A phenylalanine at the tail of the target's last helix lies amid a patch of greasy side chains flanked by lysines. It belongs to a coiled coil domain-containing protein from Deltaproteobacteria bacterium CG11_big_fil_rev_8_21_14_0_20_45_16, faced here by an 80-residue helical minibinder. All structures and binding outcomes below come from computation, not measurement.

Target: MTQITNIKNTESQDSHVSNSPGDRDTFIGEIREKLNKIQTKMTSMRDDSSRLAGDLKKKADENLVKLDAKYKTIKSNLDELKNSTQANWKTDREEFQKSFEELSINFKGLFS

Starting binder: MSLIKKILKELIEKYGSESAEVLLKEVENGMDEKEAARSLIIVLNYQISFIDDILPDSEELNEMAEDFKKVVEKLEKELQ

The two are predicted to dock like this:
Amino acid sequence: MTQITNIKNTESQDSHVSNSPGDRDTFIGEIREKLNKIQTKMTSMRDDSSRLAGDLKKKADENLVKLDAKYKTIKSNLDELKNSTQANWKTDREEFQKSFEELSINFKGLFS
Amino acid sequence: MSLIKKILKELIEKYGSESAEVLLKEVENGMDEKEAARSLIIVLNYQISFIDDILPDSEELNEMAEDFKKVVEKLEKELQ
């Protein structure tokens, strides 16, 4: 790569860059995919909870309500993160990731 | 002690499973043990699915999912 001011960089000839999406788009896409999976799994659980009996059904239904509330919170936080400015992105991503990790811990508690 | 009760007690002891606590109480109060096993399979399969597809990868969670898969296999054989 030549040293050129107009493009630096042929960093575009960097051997590890495979034309991946930017880190921002990749991160948001990965989280959106996980949210879609959560929504699908909640729908399946609601359908299957009718096959549970007694207090276990009540427990599963309560957990679905809590899971749905947490899903909505993360979805809202992702929508806010998508509107983050370039200058704020790193900080806003860190705050989002902290909230997403808290949700992950709560999912473990709901399902253990 | 029956197989399903033994499994439920192990899940409570090793993982603090609230679902297993609830179900063990139901079995002790007369729930049919095959119905309990089918219900536990449903719950464990959703727990495995969340660990595998949603939760962050960790050695602890992977070991838990493998234990749950083995329980499901054992219960499915018992129900055949």

## Round 1: Ser19 and Leu61

Q: The binder's Ser19 grazes target Leu56 and Ser112, while its Leu61 rests on target Lys108. What happens with threonine in place of Ser19 and lysine in place of Leu61?

A: The design ranks about the same, so neither is kept. Thr19 packs against target Leu56 and Lys61 finds no steady partner; the changes may offset each other.

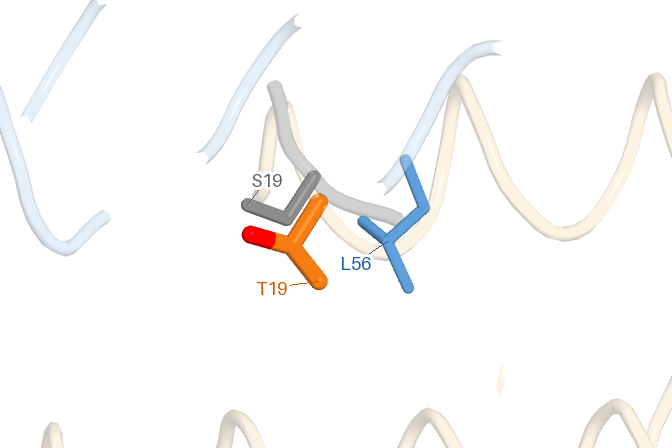
Threonine in place of Ser19 near target Leu56, with the old side chain gray, the new one orange and target residues blue. Only one of the repeated predictions is pictured each time, with dashes for its possible hydrogen bonds; only those that persist from model to model count as bonds in the text.

## Round 2: Phe50

Q: Phe50, on the binder's third helix, lies against target Lys41, Met45, Leu67 and Phe111. How does tyrosine in place of Phe50 fare?

A: It is expected to reduce affinity and is dropped. Tyr50 touches only target Phe107 and Phe111, probably because its hydroxyl is unwelcome in this greasy pocket.

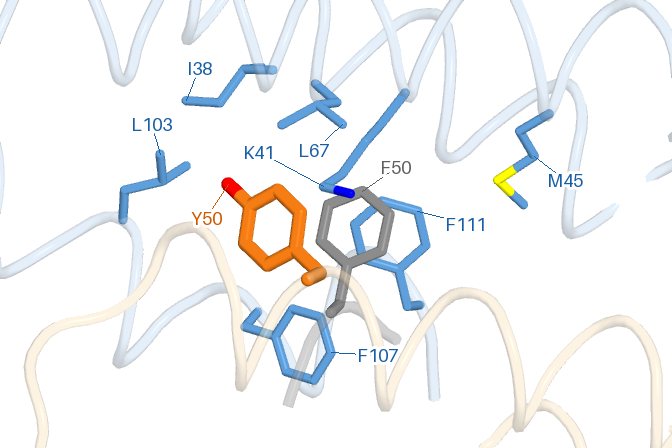
Tyrosine in place of Phe50 among target Met45, Leu67, Phe107 and Phe111.

## Round 3: Glu26 and Asp53

Q: Binder Glu26 hydrogen-bonds to the backbone of target Asp55 despite their like charges, and binder Asp53 forms a salt bridge with target Lys41. What about phenylalanine in place of Glu26 and glutamate in place of Asp53?

A: A large predicted loss rules the pair out. Glu53 keeps the bridge, while Phe26 leans on target Ala53 and Asp55 without the hydrogen bond. That missing bond is a plausible, though unisolated, cause.

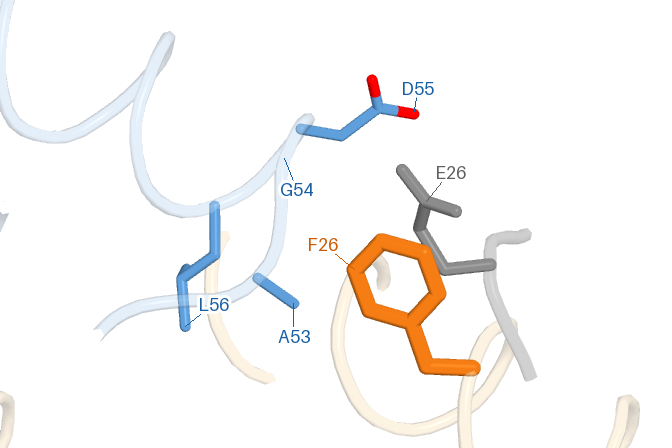
Phenylalanine in place of Glu26 beside target Ala53 and Asp55.

## Round 4: Ile42

Q: Ile42, on the binder's third helix, packs against target Arg51 and Leu52. Does glutamate in place of Ile42 suit these neighbors?

A: It ranks far worse and is discarded. No reliable binding arrangement emerges, so contacts cannot explain the result. A charge may sit badly against leucine, even with arginine nearby.

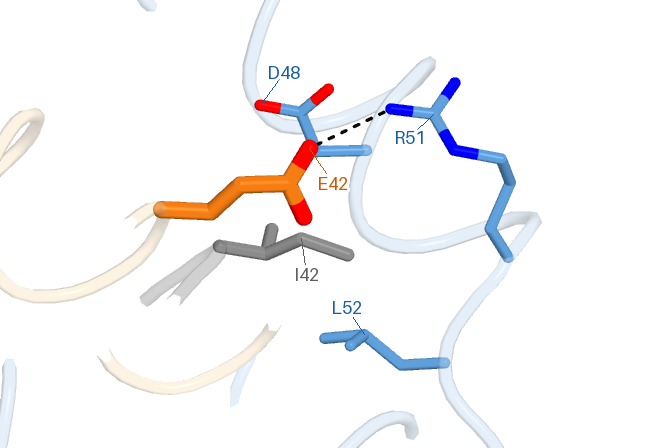
Glutamate in place of Ile42, with target Asp48, Arg51 and Leu52.

## Round 5: Phe50

Q: With the binder's ring set against target Lys41, Met45, Leu67 and Phe111, what follows from alanine in place of Phe50?

A: The result is a predicted loss, and Phe50 stays. Ala50 reaches only target Phe107. Together with the tyrosine result, this suggests the pocket needs both bulk and a nonpolar tip.

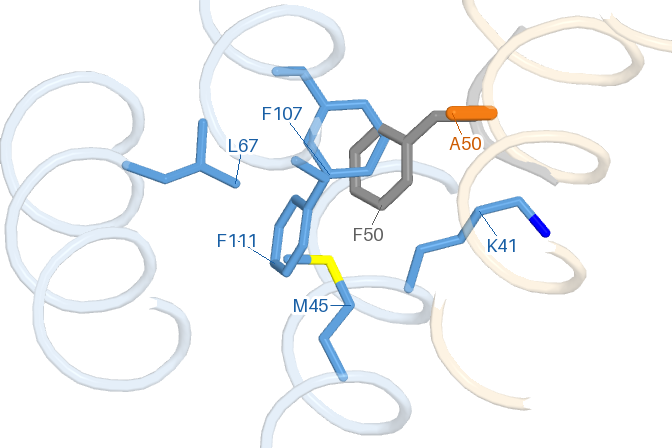
Alanine in place of Phe50 near target Met45, Leu67, Phe107 and Phe111.

## Round 6: Tyr46

Q: Binder Tyr46 covers target Ser44, Met45 and Asp48, hydrogen-bonding to Asp48 and the Ser44 backbone. What does histidine in place of Tyr46 do?

A: It is expected to enhance affinity and joins the best design so far. His46 keeps the Asp48 bond and the packing on Ser44 and Met45, but gives up the backbone bond. Binder Ile42 now reaches target Asp48, so a smaller polar side chain may let the helix settle better.

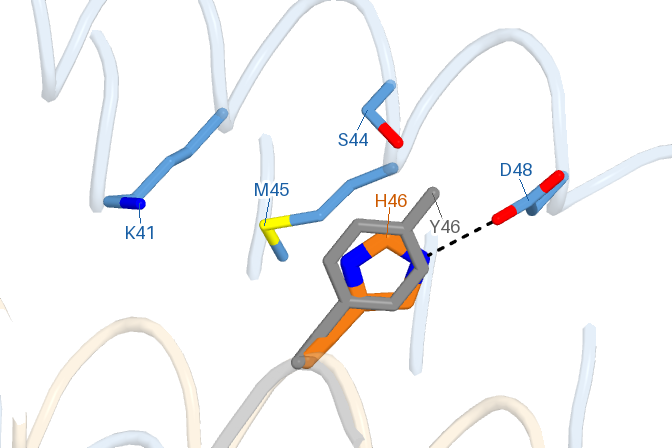
Histidine in place of Tyr46 against target Ser44, Met45 and Asp48.

## Round 7: Glu26 and Leu55

Q: Binder Glu26 bonds to the target's Asp55 backbone, and Leu55, in a binder loop, touches target Ser104 and Phe107. How do aspartate in place of Glu26 and phenylalanine in place of Leu55 compare?

A: They bring a predicted gain, and both are carried forward. Asp26 preserves the bond and packs on target Asp55, while Phe55 extends to target Leu103. Binder Met31 and Glu35 also meet target Ala53. Either the shorter acid or the broader ring could be responsible.

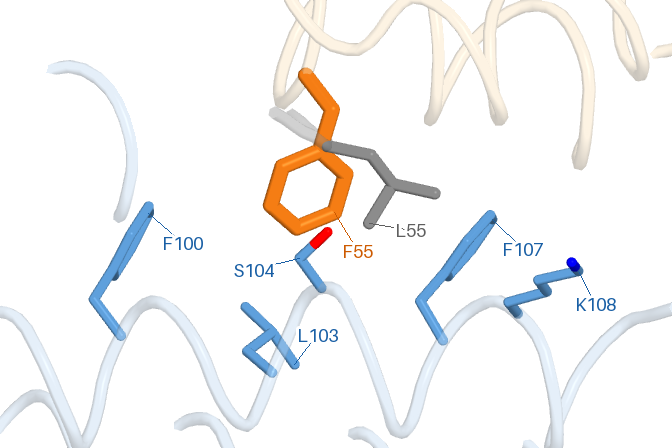
Phenylalanine in place of Leu55 by target Leu103, Ser104 and Phe107.

## Round 8: Ser17 and Glu35

Q: The binder's loop residue Ser17 touches target Ser112, and its Glu35 touches target Ala53. What comes of aspartate in place of Ser17 and lysine in place of Glu35?

A: The design ranks better, and both replacements stay. Asp17 only brushes Ser112, and Lys35 still rests on Ala53. Elsewhere, binder Gln47 and Met64 meet target Phe107, while Phe55 leaves it and binder Glu60 loses its salt bridge to target Lys108. These contacts offer no clear explanation.

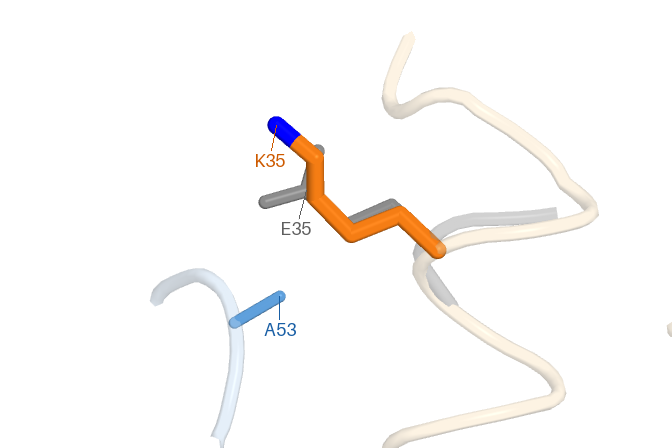
Lysine in place of Glu35 next to target Ala53.

## Round 9: Gln47 and Asp53

Q: Binder Gln47 lies on target Phe107 and Phe111, and binder Asp53 pairs with target Lys41. What about asparagine in place of Gln47 and tryptophan in place of Asp53?

A: Affinity is expected to fall, so both are dropped. Asn47 keeps its packing and bonds to the Phe111 backbone. Trp53 lies along target Lys37 and Lys41 but cannot form a salt bridge, which may be the cost.

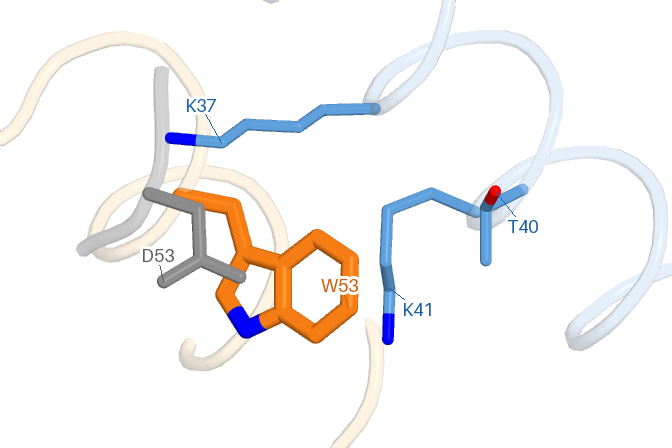
Tryptophan in place of Asp53 near target Lys37 and Lys41.

## Round 10: Glu18

Q: Glu18, on the binder's second helix, makes a salt bridge with target Lys59 and a backbone hydrogen bond to target Ser112. How does phenylalanine in place of Glu18 fare?

A: It ranks worse, and Glu18 remains. The ring touches both partners but makes neither polar link, suggesting that packing alone is a poor substitute here.

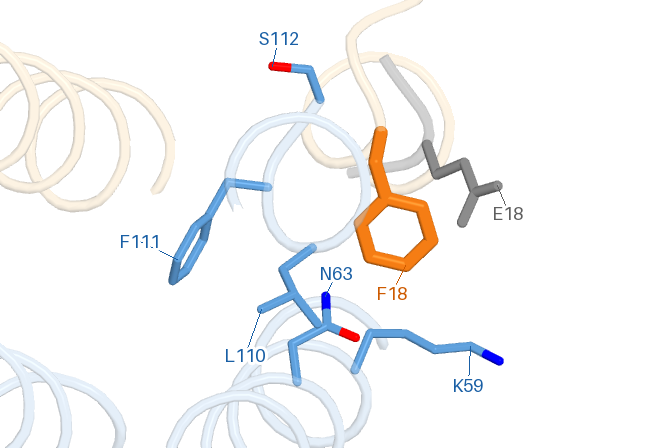
Phenylalanine in place of Glu18 by target Lys59 and Ser112.

## Round 11: Ser39 and Ile42

Q: Binder Ser39 touches target Leu52 and bonds to the Ala53 backbone, while binder Ile42 spans target Asp48, Arg51 and Leu52. What happens with alanine in place of Ser39 and valine in place of Ile42?

A: The pair gives a predicted loss and is set aside. Val42 keeps the same partners, but Ala39 hardly reaches the target and lacks the bonding hydroxyl. Either trimming could loosen the hold on this target loop.

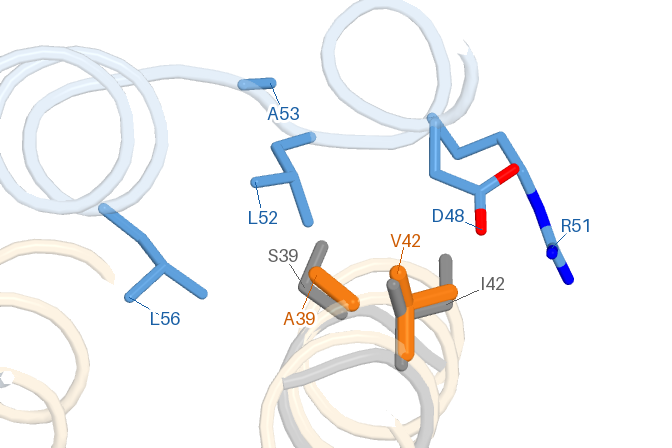
Valine in place of Ile42 and alanine in place of Ser39 near target Arg51, Leu52 and Ala53.

## Round 12: Ser49

Q: Ser49, within the binder's third helix, hydrogen-bonds to target Lys41. What does proline in place of Ser49 do?

A: It is expected to reduce affinity and is not kept. Pro49 scarcely touches Lys41, and binder Leu61 and Met64 leave target Phe107. Proline removes the hydroxyl and probably distorts the helix too.

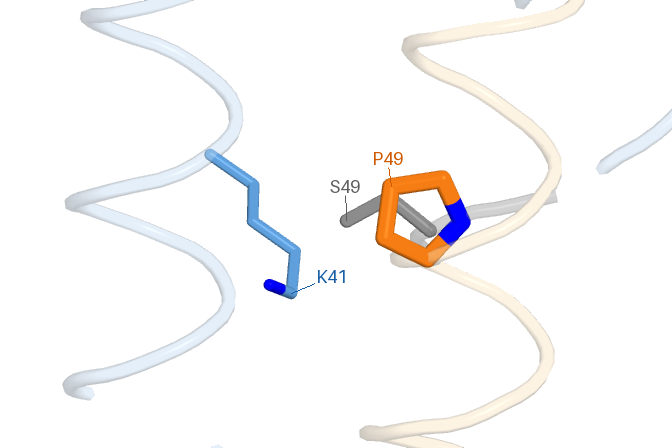
Proline in place of Ser49 near target Lys41.

## Round 13: Asp26 and Phe55

Q: Binder Asp26 holds the target's Asp55 backbone, and binder Phe55 now sits on target Phe100, Leu103 and Ser104. What follows from histidine in place of each?

A: The design ranks far worse, so both are rejected. His26 loses the hydrogen bond. His55 bonds to the Ser104 backbone but leaves Phe100 and Leu103, perhaps being too polar for them. Their separate effects are unknown.

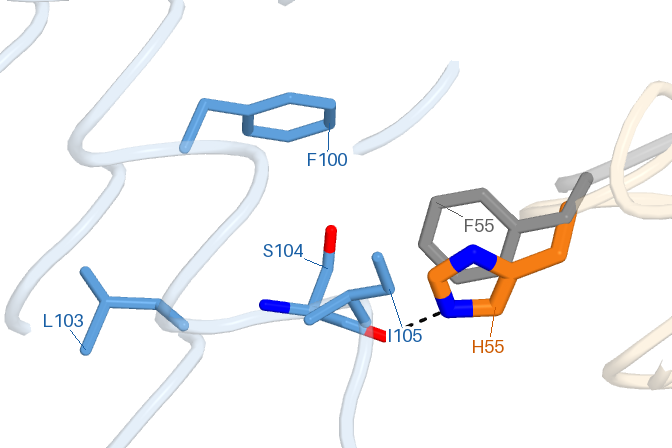
Histidine in place of Phe55 near target Phe100, Leu103 and Ser104.

## Round 14: His46 and Asp53

Q: Binder His46 packs on target Ser44 and Met45 and bonds to Asp48, while binder Asp53 pairs with target Lys41. How do glutamine in place of His46 and glutamate in place of Asp53 compare?

A: Predicted affinity is essentially unchanged, and the best design so far stands. Gln46 retains the Asp48 bond and Met45 contact, and Glu53 retains the salt bridge. Glutamate's apparent tolerance here points toward Phe26 as the trouble in round 3.

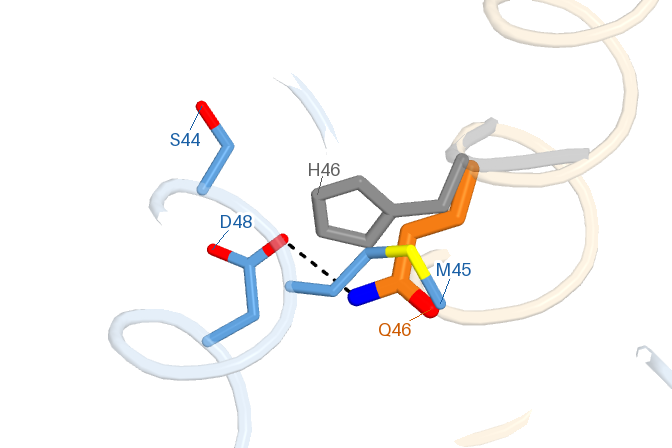
Glutamine in place of His46 by target Ser44, Met45 and Asp48.

## Round 15: Ile42 and Asp53

Q: Binder Ile42 contacts target Asp48, Arg51 and Leu52, and binder Asp53 bridges to target Lys41. What about glutamate in place of Ile42 and phenylalanine in place of Asp53?

A: A large loss is predicted, and neither is kept. Glu42 leaves Arg51 and Leu52 and sits by the like-charged Asp48, while Phe53 touches Lys41 without a bridge. Round 4 suggests that Glu42 alone could account for this.

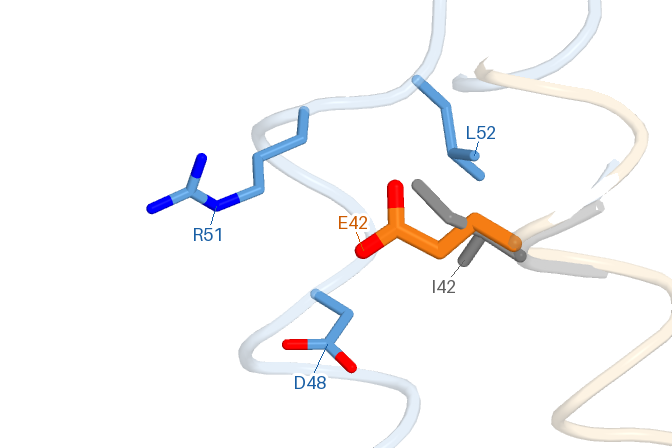
Glutamate in place of Ile42 near target Asp48, Arg51 and Leu52.

## Round 16: Ser19 and Ile54

Q: Binder Ser19 skims the target around Leu56 and Lys59. Binder Ile54 packs on target Lys37, Ile38 and Lys41, with a backbone hydrogen bond to Lys34. What comes of asparagine in place of Ser19 and leucine in place of Ile54?

A: The pair ranks worse and is dropped. Asn19 packs on Leu56 and Lys59. Leu54 touches Lys34, Ile38 and Phe107, losing the hydrogen bond and the other lysines. Binder Gln47 and Ile51 leave target Phe107, so leucine's different branching may disturb the fit, though it is not tested alone.

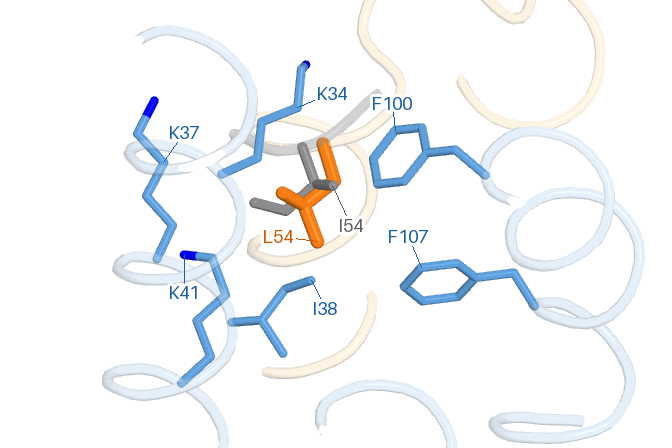
Leucine in place of Ile54 among target Lys34, Ile38, Lys41 and Phe107.

## What the target wants

The best design overall comes from round 8 and carries Asp17, Asp26, Lys35, His46 and Phe55. It ranks far better than the start, with a confidently predicted interface.

Final binder: MSLIKKILKELIEKYGDESAEVLLKDVENGMDEKKAARSLIIVLNHQISFIDDIFPDSEELNEMAEDFKKVVEKLEKELQ

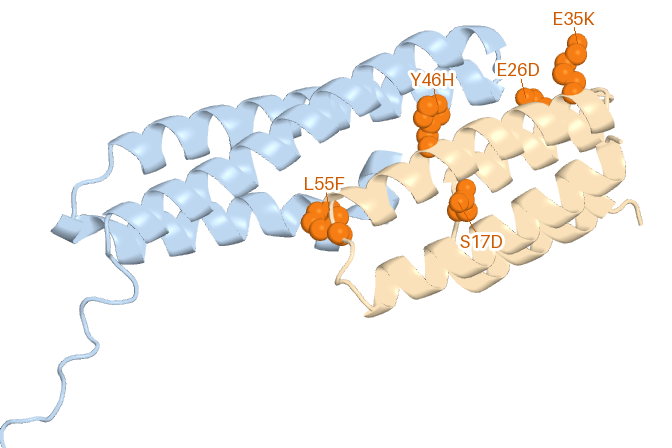
The final complex, with the target pale blue, the binder pale orange and side chains that differ from the start as orange spheres.

The predictions favor a nonpolar core on the binder's third helix: Phe50 against target Ile38, Leu67, Phe107 and Phe111, and Ile42 against target Leu52. A compact hydrogen-bonding side chain at binder position 46 suits target Asp48. With less certainty, since they change only in pairs, binder Ile54 suits target Ile38, and binder Phe55 suits target Phe100 and Leu103.

Around that core, they favor binder acids at 18 and 53 for target Lys59 and Lys41, and Ser49 for Lys41 as well. Binder Asp26 and Ser39 supply hydrogen bonds to the backbone of the target's Ala53 to Asp55 stretch. The changes to avoid are a negative charge at binder position 42, a hydroxyl or lost bulk at 50, proline at 49, and aromatic rings that displace the polar links at 18, 26 or 53.